# Designing a minibinder against a Vibrio enzyme

The target was a putative glutathione-dependent formaldehyde-activating enzyme from Vibrio.

Target sequence: MHSPINIKCLCGLVTLQLTHLPERFSVCHCSSCQTWNGGPTMMAPCGENVVVLGKEHVKEYRSSEWARRAFCKECGSHMYSRFVNTGTFNIPAGHFASFAQMTMETQYFIDRKPGYYSFEDESETLTSEEVFALFTQSS

Starting binder: RLFRSRRNMSPAERRAFYRALRRMGPAGRRRYYRARRARLRAILQALFRASGLTTAQLRENQWDMIQVGQYILDQ

This is the structural model for those sequences.
């Protein structure tokens, strides 16, 4: 029997229920993420099996064609990003700080990282050029 | 085994997989991820074509590329 893992927003009105803890997260240094979070985005992939309780307190923002970034309307806590095509959830890694030991996997847009911080982890990095090439280069 | 779909791994298999990655060291992990993305490029390109996005619109979606990237690595 598995007890669900409960992730709550700061005020408690929104709860995410998961069946297992993530093992990894990735980082995005782009300017939009800096503006949205006040720092880089750190996202843990959590699959499709995430139940959202308190949906009436959730606002989804259309961050792109692919994703809806969601936060609690009452306290502002960023709760998840939902990948529209598959229904998969990415949850800000900070929600797992007391639950899981995770590994930093990939840093996206490393060339756009502000100069005032660096991570000691020797994770994979991708520059803007490398990220865009994944989408646009033929074979 | 390291190029097997990660979404289909059991909890025990996932733990073993991440232990193997840690043992590779930073240079080994960089080689692994480069190779992994190369194997999965066709899937990423198909998603991009199916989206109907232009290159200009791709730049507009840049902050969510982390999510697409994480999805691809799980395939």

All structures and binding outcomes here came from computational prediction, not measurement.

## Round 1: Q62L

Binder Gln62, in helix 3, lay against the target's Phe109 and Phe132 and hydrogen-bonded to its Arg112. With Q62L, predicted affinity was far higher, and the variant became the current lead.

Leucine gave up the hydrogen bond, kept both phenylalanines and added the target's Val131 and Phe135. This hydrophobic patch probably suited a nonpolar side chain better than an amide. The pose also shifted, pairing binder Arg36 with target Glu105.

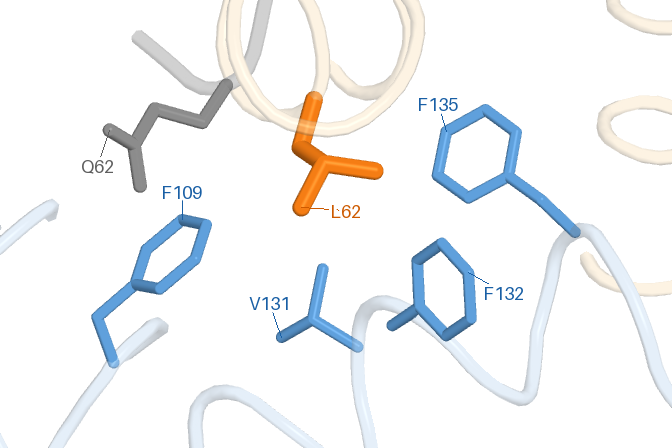
Q62L, with the old binder laid onto the new pose, showing the old side chain in gray, the new in orange, and target Phe109, Val131, Phe132 and Phe135 in blue. Each close-up shows one of several predicted models, with close polar atoms joined by dashes; only those that persist from model to model count as bonds in the text.

## Round 2: T55E

Binder Thr55, in helix 3, only grazed target Phe132. T55E was predicted to be harmless but no help, and was not kept. Glutamate rested against the ring, but gained no partner for its charge.

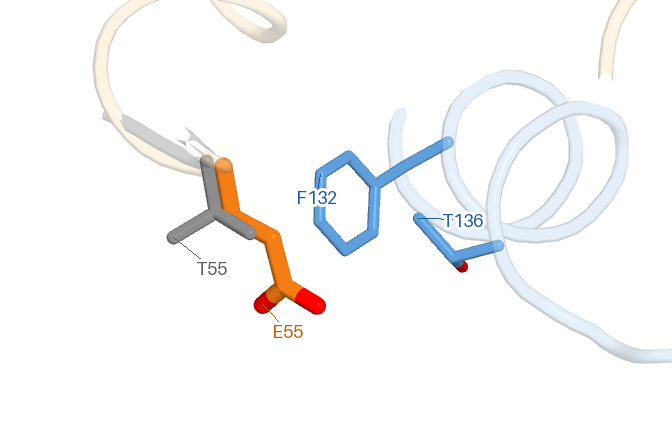
T55E beside target Phe132 and Thr136.

## Round 3: R6P, A42P and L62M

The binder's loop residue Arg6 sat near the like-charged target Arg24, Ala42 in helix 2 had no lasting contact, and Leu62 occupied the hydrophobic patch. Together, R6P, A42P and L62M were computed to be favorable, giving a new lead.

Neither proline held a target contact, and methionine kept leucine's partners. Relief of charge repulsion, a more adaptable side chain at 62 or a backbone change could each have helped; their shares could not be separated.

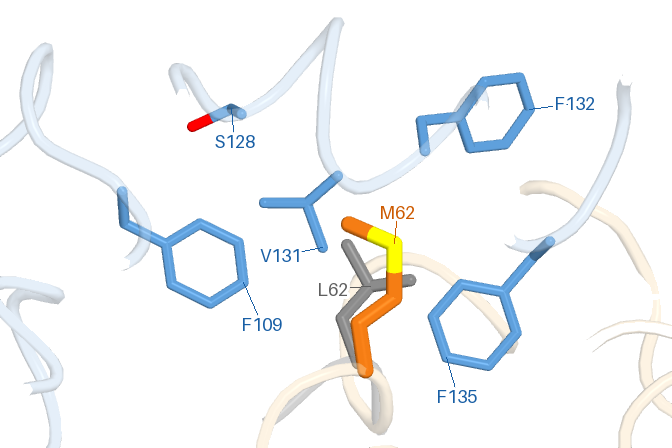
L62M among target Phe109, Val131, Phe132 and Phe135.

## Round 4: T55E

In the current lead, binder Thr55 now leaned on target Phe132. T55E left predicted affinity about level and was set aside. Glutamate made the same contact, suggesting that either side chain could supply it.

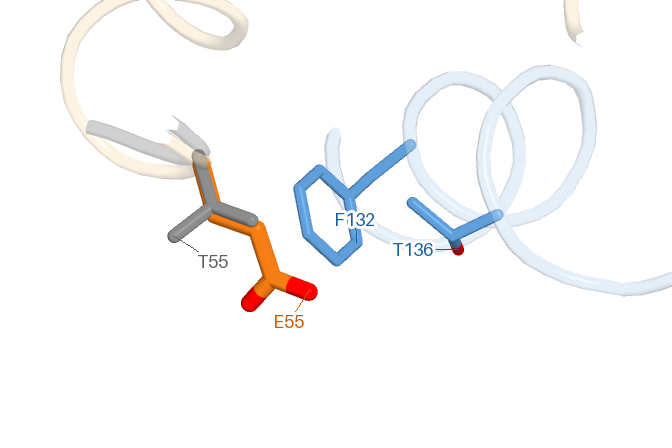
T55E next to target Phe132 and Thr136.

## Round 5: M62I

Binder Met62 nestled among the target's Phe109, Val131, Phe132 and Phe135. The M62I variant was expected to be a weaker binder, so methionine stayed.

Isoleucine touched the same residues, so contacts alone did not explain the drop. Unlike leucine and methionine, it branches next to the backbone, which may have made it fit this helical site less comfortably.

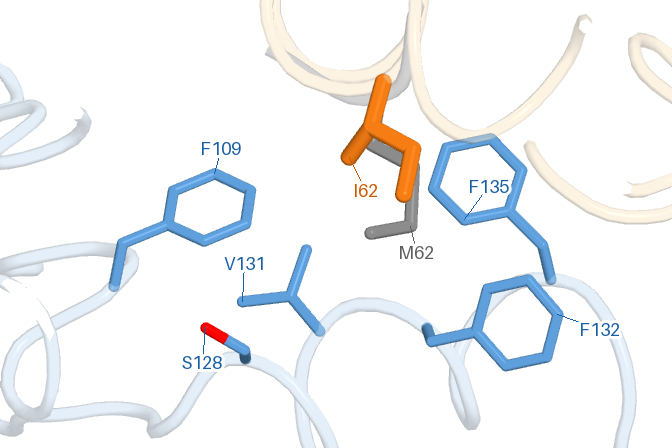
M62I among target Phe109, Val131, Phe132 and Phe135.

## Round 6: S5P

Binder Ser5 sat in a loop without lasting target contact. S5P was computed to be neutral and was not adopted. Proline also stayed clear of the target, probably leaving little to gain or lose.

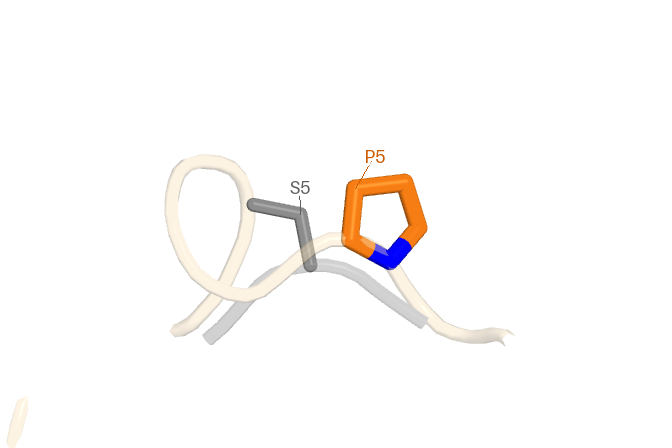
S5P, with no target residue near enough to draw.

## Round 7: L44E, N61L and D74N

Binder Leu44, in helix 2, touched target Leu134 and Phe135. In helix 3, Asn61 met target Trp66 and Asp74 formed a salt bridge with target Arg24. L44E, N61L and D74N together were predicted to be very harmful and were rejected.

No reliable pose emerged, so new contacts could not be read. A charge against nonpolar residues and a lost salt bridge were plausible causes, but no single substitution could be blamed.

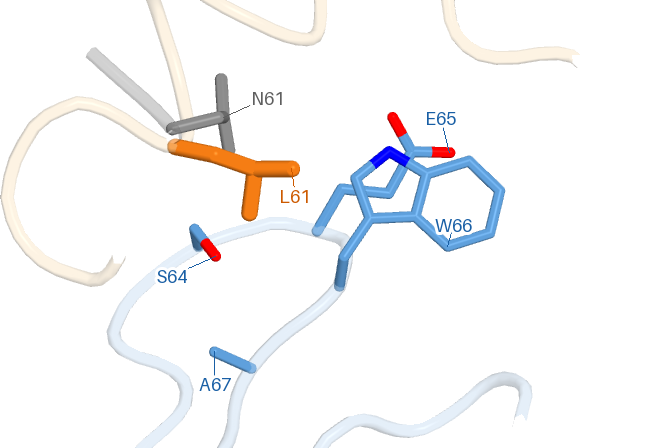
N61L near target Ser64, Glu65, Trp66 and Ala67.

## Round 8: P26L

Binder Pro26, in helix 2, rested on target Glu122. Predicted affinity hardly moved with P26L, and the current lead stood. Leucine held no lasting contact, suggesting that the proline's contact was worth little.

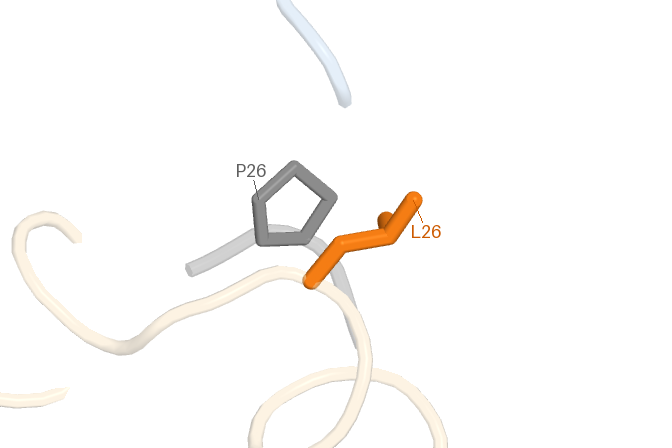
P26L, with the old binder laid onto the new pose and no target residue near enough to draw.

## Round 9: R36H

Binder Arg36, in helix 2, formed a salt bridge with target Glu105 while lying near target Arg24. R36H was computed to be strongly unfavorable and was discarded.

The complex could not be placed with confidence. Histidine is shorter and mostly uncharged, so it would be a poor partner for Glu105, but the contacts did not establish why the drop was so large.

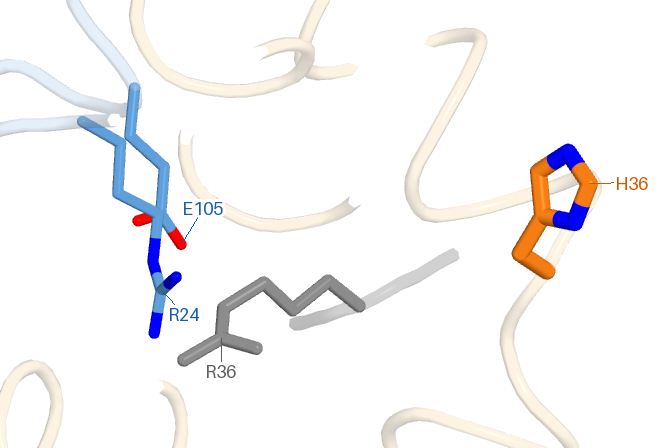
R36H, laid onto the earlier design's pose, near target Arg24 and Glu105.

## Round 10: L21V, L44R and N61Q

Binder Leu21, in helix 1, brushed target Thr103; Leu44 lay on target Leu134 and Phe135; and Asn61 touched target Trp66. With L21V, L44R and N61Q, predicted affinity was lower, and the set was dropped.

Valine lost its hold on the target, arginine kept only Phe135, and glutamine traded Trp66 for target Ser64. As in round 7, a charge at 44 may have suited its nonpolar neighbors poorly, but position 61 changed both times too.

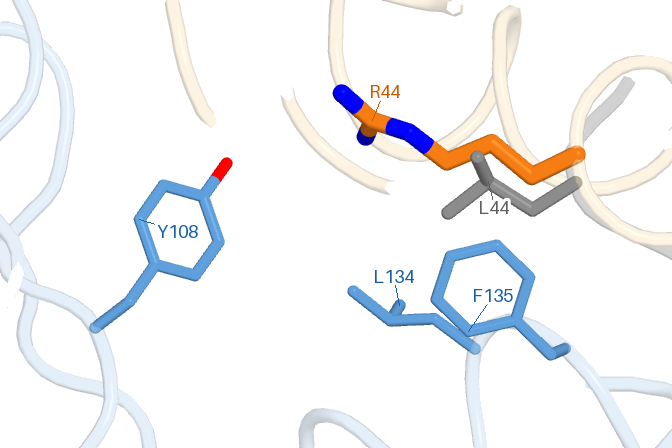
L44R beside target Tyr108, Leu134 and Phe135.

## Round 11: Y33R

Binder Tyr33, in helix 2, lay against target Arg24 and Glu105 and hydrogen-bonded to target Thr103. Y33R was expected to bind about as well and was not carried forward.

Arginine instead formed a salt bridge with target Glu122 and touched the neighboring Ser123 and Glu124. One set of polar contacts apparently replaced another of similar value.

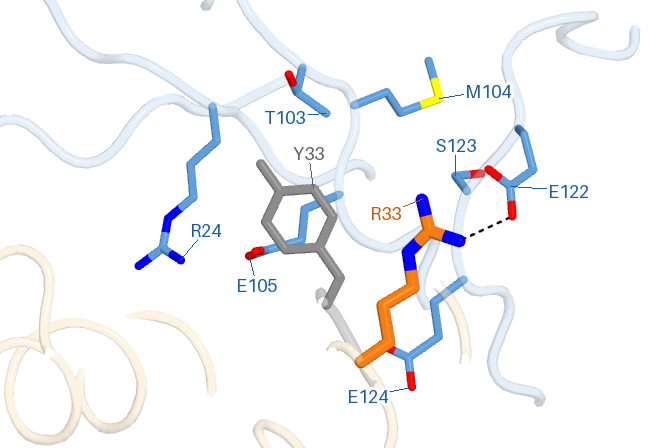
Y33R with target Arg24, Thr103, Glu105, Glu122, Ser123 and Glu124.

## Round 12: P26H

Binder Pro26 contacted target Glu122. P26H was predicted to be harmless, though without benefit, so proline remained. Histidine reached target Asp121 as well, and this position again seemed indifferent to its side chain.

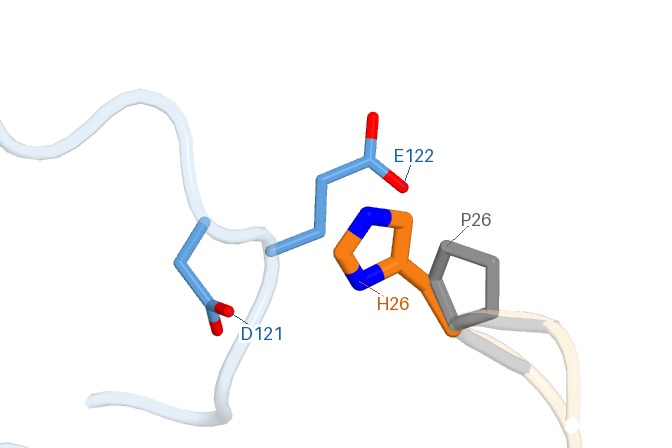
P26H beside target Asp121 and Glu122.

## Round 13: Y33L, R36Y and M65I

Binder Tyr33 met target Arg24, Thr103 and Glu105, while Arg36 paired with that same glutamate. Met65, in helix 3, touched target Trp66 and Phe135. Y33L, R36Y and M65I together left predicted affinity essentially unchanged and were not kept.

Leucine lay against target Glu105 and Glu124, tyrosine only skimmed Arg24, and isoleucine retained methionine's partners. The Arg36 salt bridge was thus dispensable in this combination, so its loss alone was an incomplete explanation for round 9.

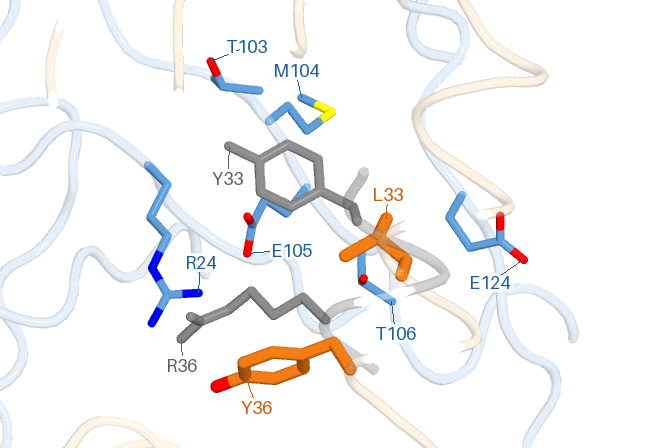
Y33L and R36Y near target Arg24, Thr103, Glu105 and Glu124.

## Round 14: R41I

Binder Arg41, in helix 2, hydrogen-bonded to the backbone of target Ala133 and Gln137 and touched the target's Leu134, Ser138 and Ser139. R41I was computed to be neutral, and the current lead held.

Isoleucine kept only Leu134. The lost bonds lay near the target's chain end, where water and flexibility may have limited their value.

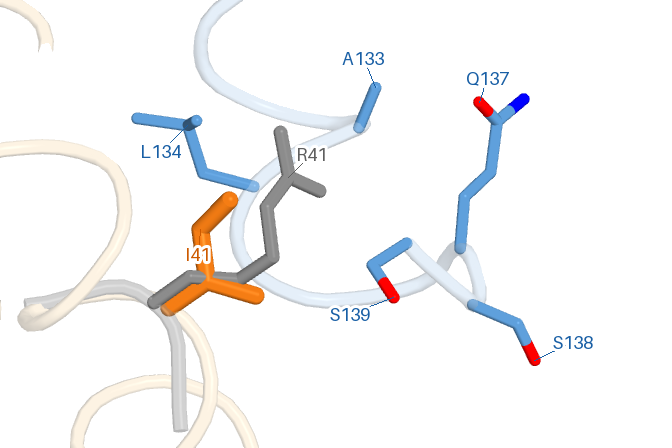
R41I with target Ala133, Leu134, Gln137, Ser138 and Ser139.

## Round 15: R37W, Q45W and Y71H

In helix 2, binder Arg37 bonded to target Thr106 and Glu124, and Gln45 to the backbone of target Leu134 and Gln137. Tyr71, in helix 3, hydrogen-bonded to target Glu48. Predicted affinity was similar with R37W, Q45W and Y71H, and none was retained.

Trp37 lay on target Thr106, Glu124 and Leu126, Trp45 lay on target Phe135, Thr136 and Ser138, and His71 hydrogen-bonded to target Asn90. The new contacts may have offset the lost polar bonds.

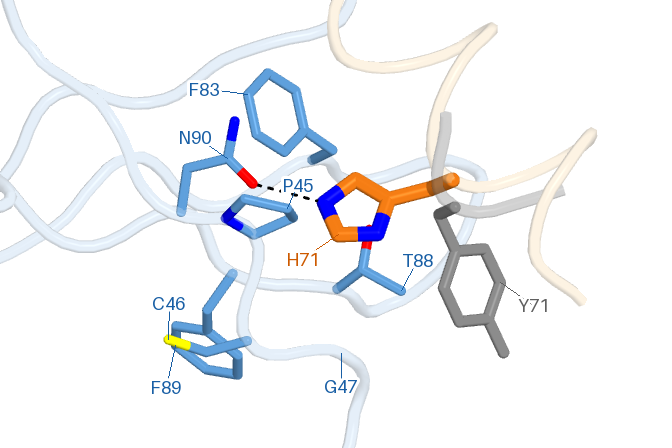
Y71H near target Pro45, Phe83, Thr88 and Asn90.

## Round 16: S5R, P6R and I72L

The binder's loop residues Ser5 and Pro6, and Ile72 in helix 3, had no lasting target contacts. S5R, P6R and I72L were jointly predicted to be harmless, and the current lead was unchanged.

Neither arginine engaged the target, and leucine just reached target Thr86. Restoring Arg6 without apparent cost cast doubt on charge relief as the explanation for round 3.

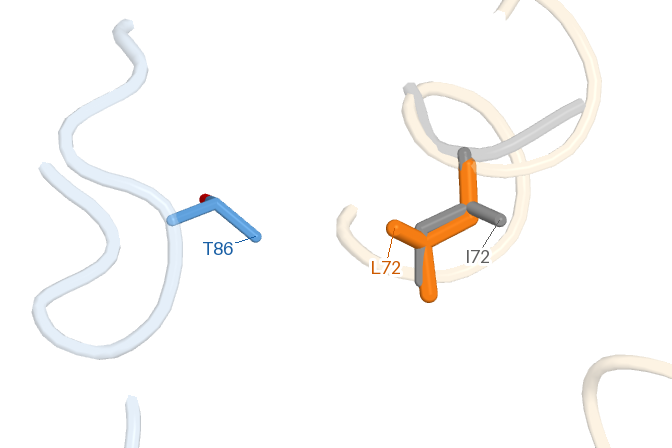
I72L beside target Thr86.

## Round 17: L21N, R34H and D64L

Binder Leu21 grazed target Thr103, and Arg34 in helix 2 formed a salt bridge with target Glu124. Asp64, in helix 3, hydrogen-bonded to target Ser64 and touched the target's Trp66, Ala67 and Phe83. The variant with L21N, R34H and D64L was expected to be neither stronger nor weaker and was set aside.

Asparagine and histidine made no lasting contacts, while leucine kept Ala67 and Phe83. The pose shifted, and new bonds, including binder Arg29 to target Glu122, may have compensated.

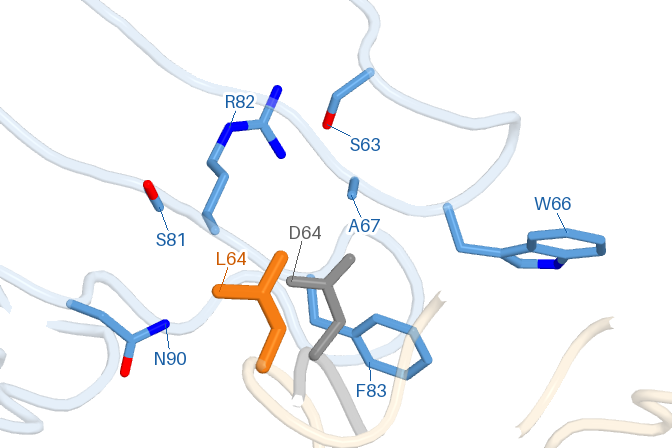
D64L near target Trp66, Ala67 and Phe83.

## Round 18: D64N

Binder Asp64 hydrogen-bonded to target Ser64 beside the target's Trp66, Ala67 and Phe83. D64N made no appreciable difference to predicted affinity and was not adopted. Asparagine preserved the hydrogen bond and the Phe83 contact, suggesting that the negative charge was unnecessary.

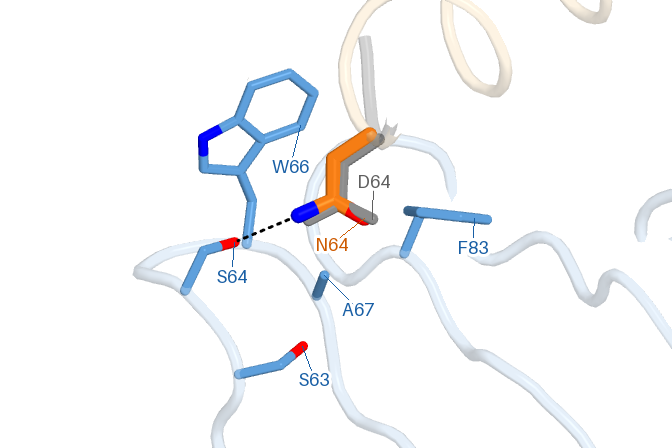
D64N near target Ser64, Trp66, Ala67 and Phe83.

## What this target wants from a binder

The best design was the lead from round 3, carrying R6P, A42P and Q62M relative to the start. Its predicted affinity was far higher, and its interface was modelled with confidence.

Final binder: RLFRSPRNMSPAERRAFYRALRRMGPAGRRRYYRARRARLRPILQALFRASGLTTAQLRENMWDMIQVGQYILDQ

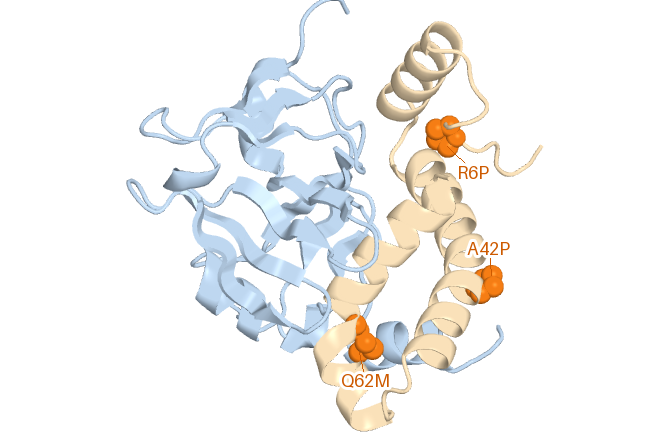
The final complex, with the target in pale blue, the binder in pale orange and side chains that differ from the start as orange spheres.

Above all, the predictions favored methionine or leucine at binder position 62, against target Phe109, Val131, Phe132 and Phe135. Binder Leu44, Phe48, Leu58, Met65 and Ile66 extended the nonpolar cover around target Phe135. Binder Trp63 lay against another surface, including target Val27, Met43 and Tyr108, though its importance was never tested.

The polar contacts of helix 2, facing target Glu122, Glu124 and the chain end, were more forgiving. Binder positions 26, 33 and 41 accepted quite different side chains, as did 55 and 64 in helix 3, without predicted gain.

The predictions argued against glutamine or isoleucine at binder position 62 and histidine at 36, where arginine was the safest choice. Less certainly, because these positions changed only in groups, they favored keeping binder Leu44 rather than a charged residue, Asn61 against target Trp66, and Asp74 paired with target Arg24.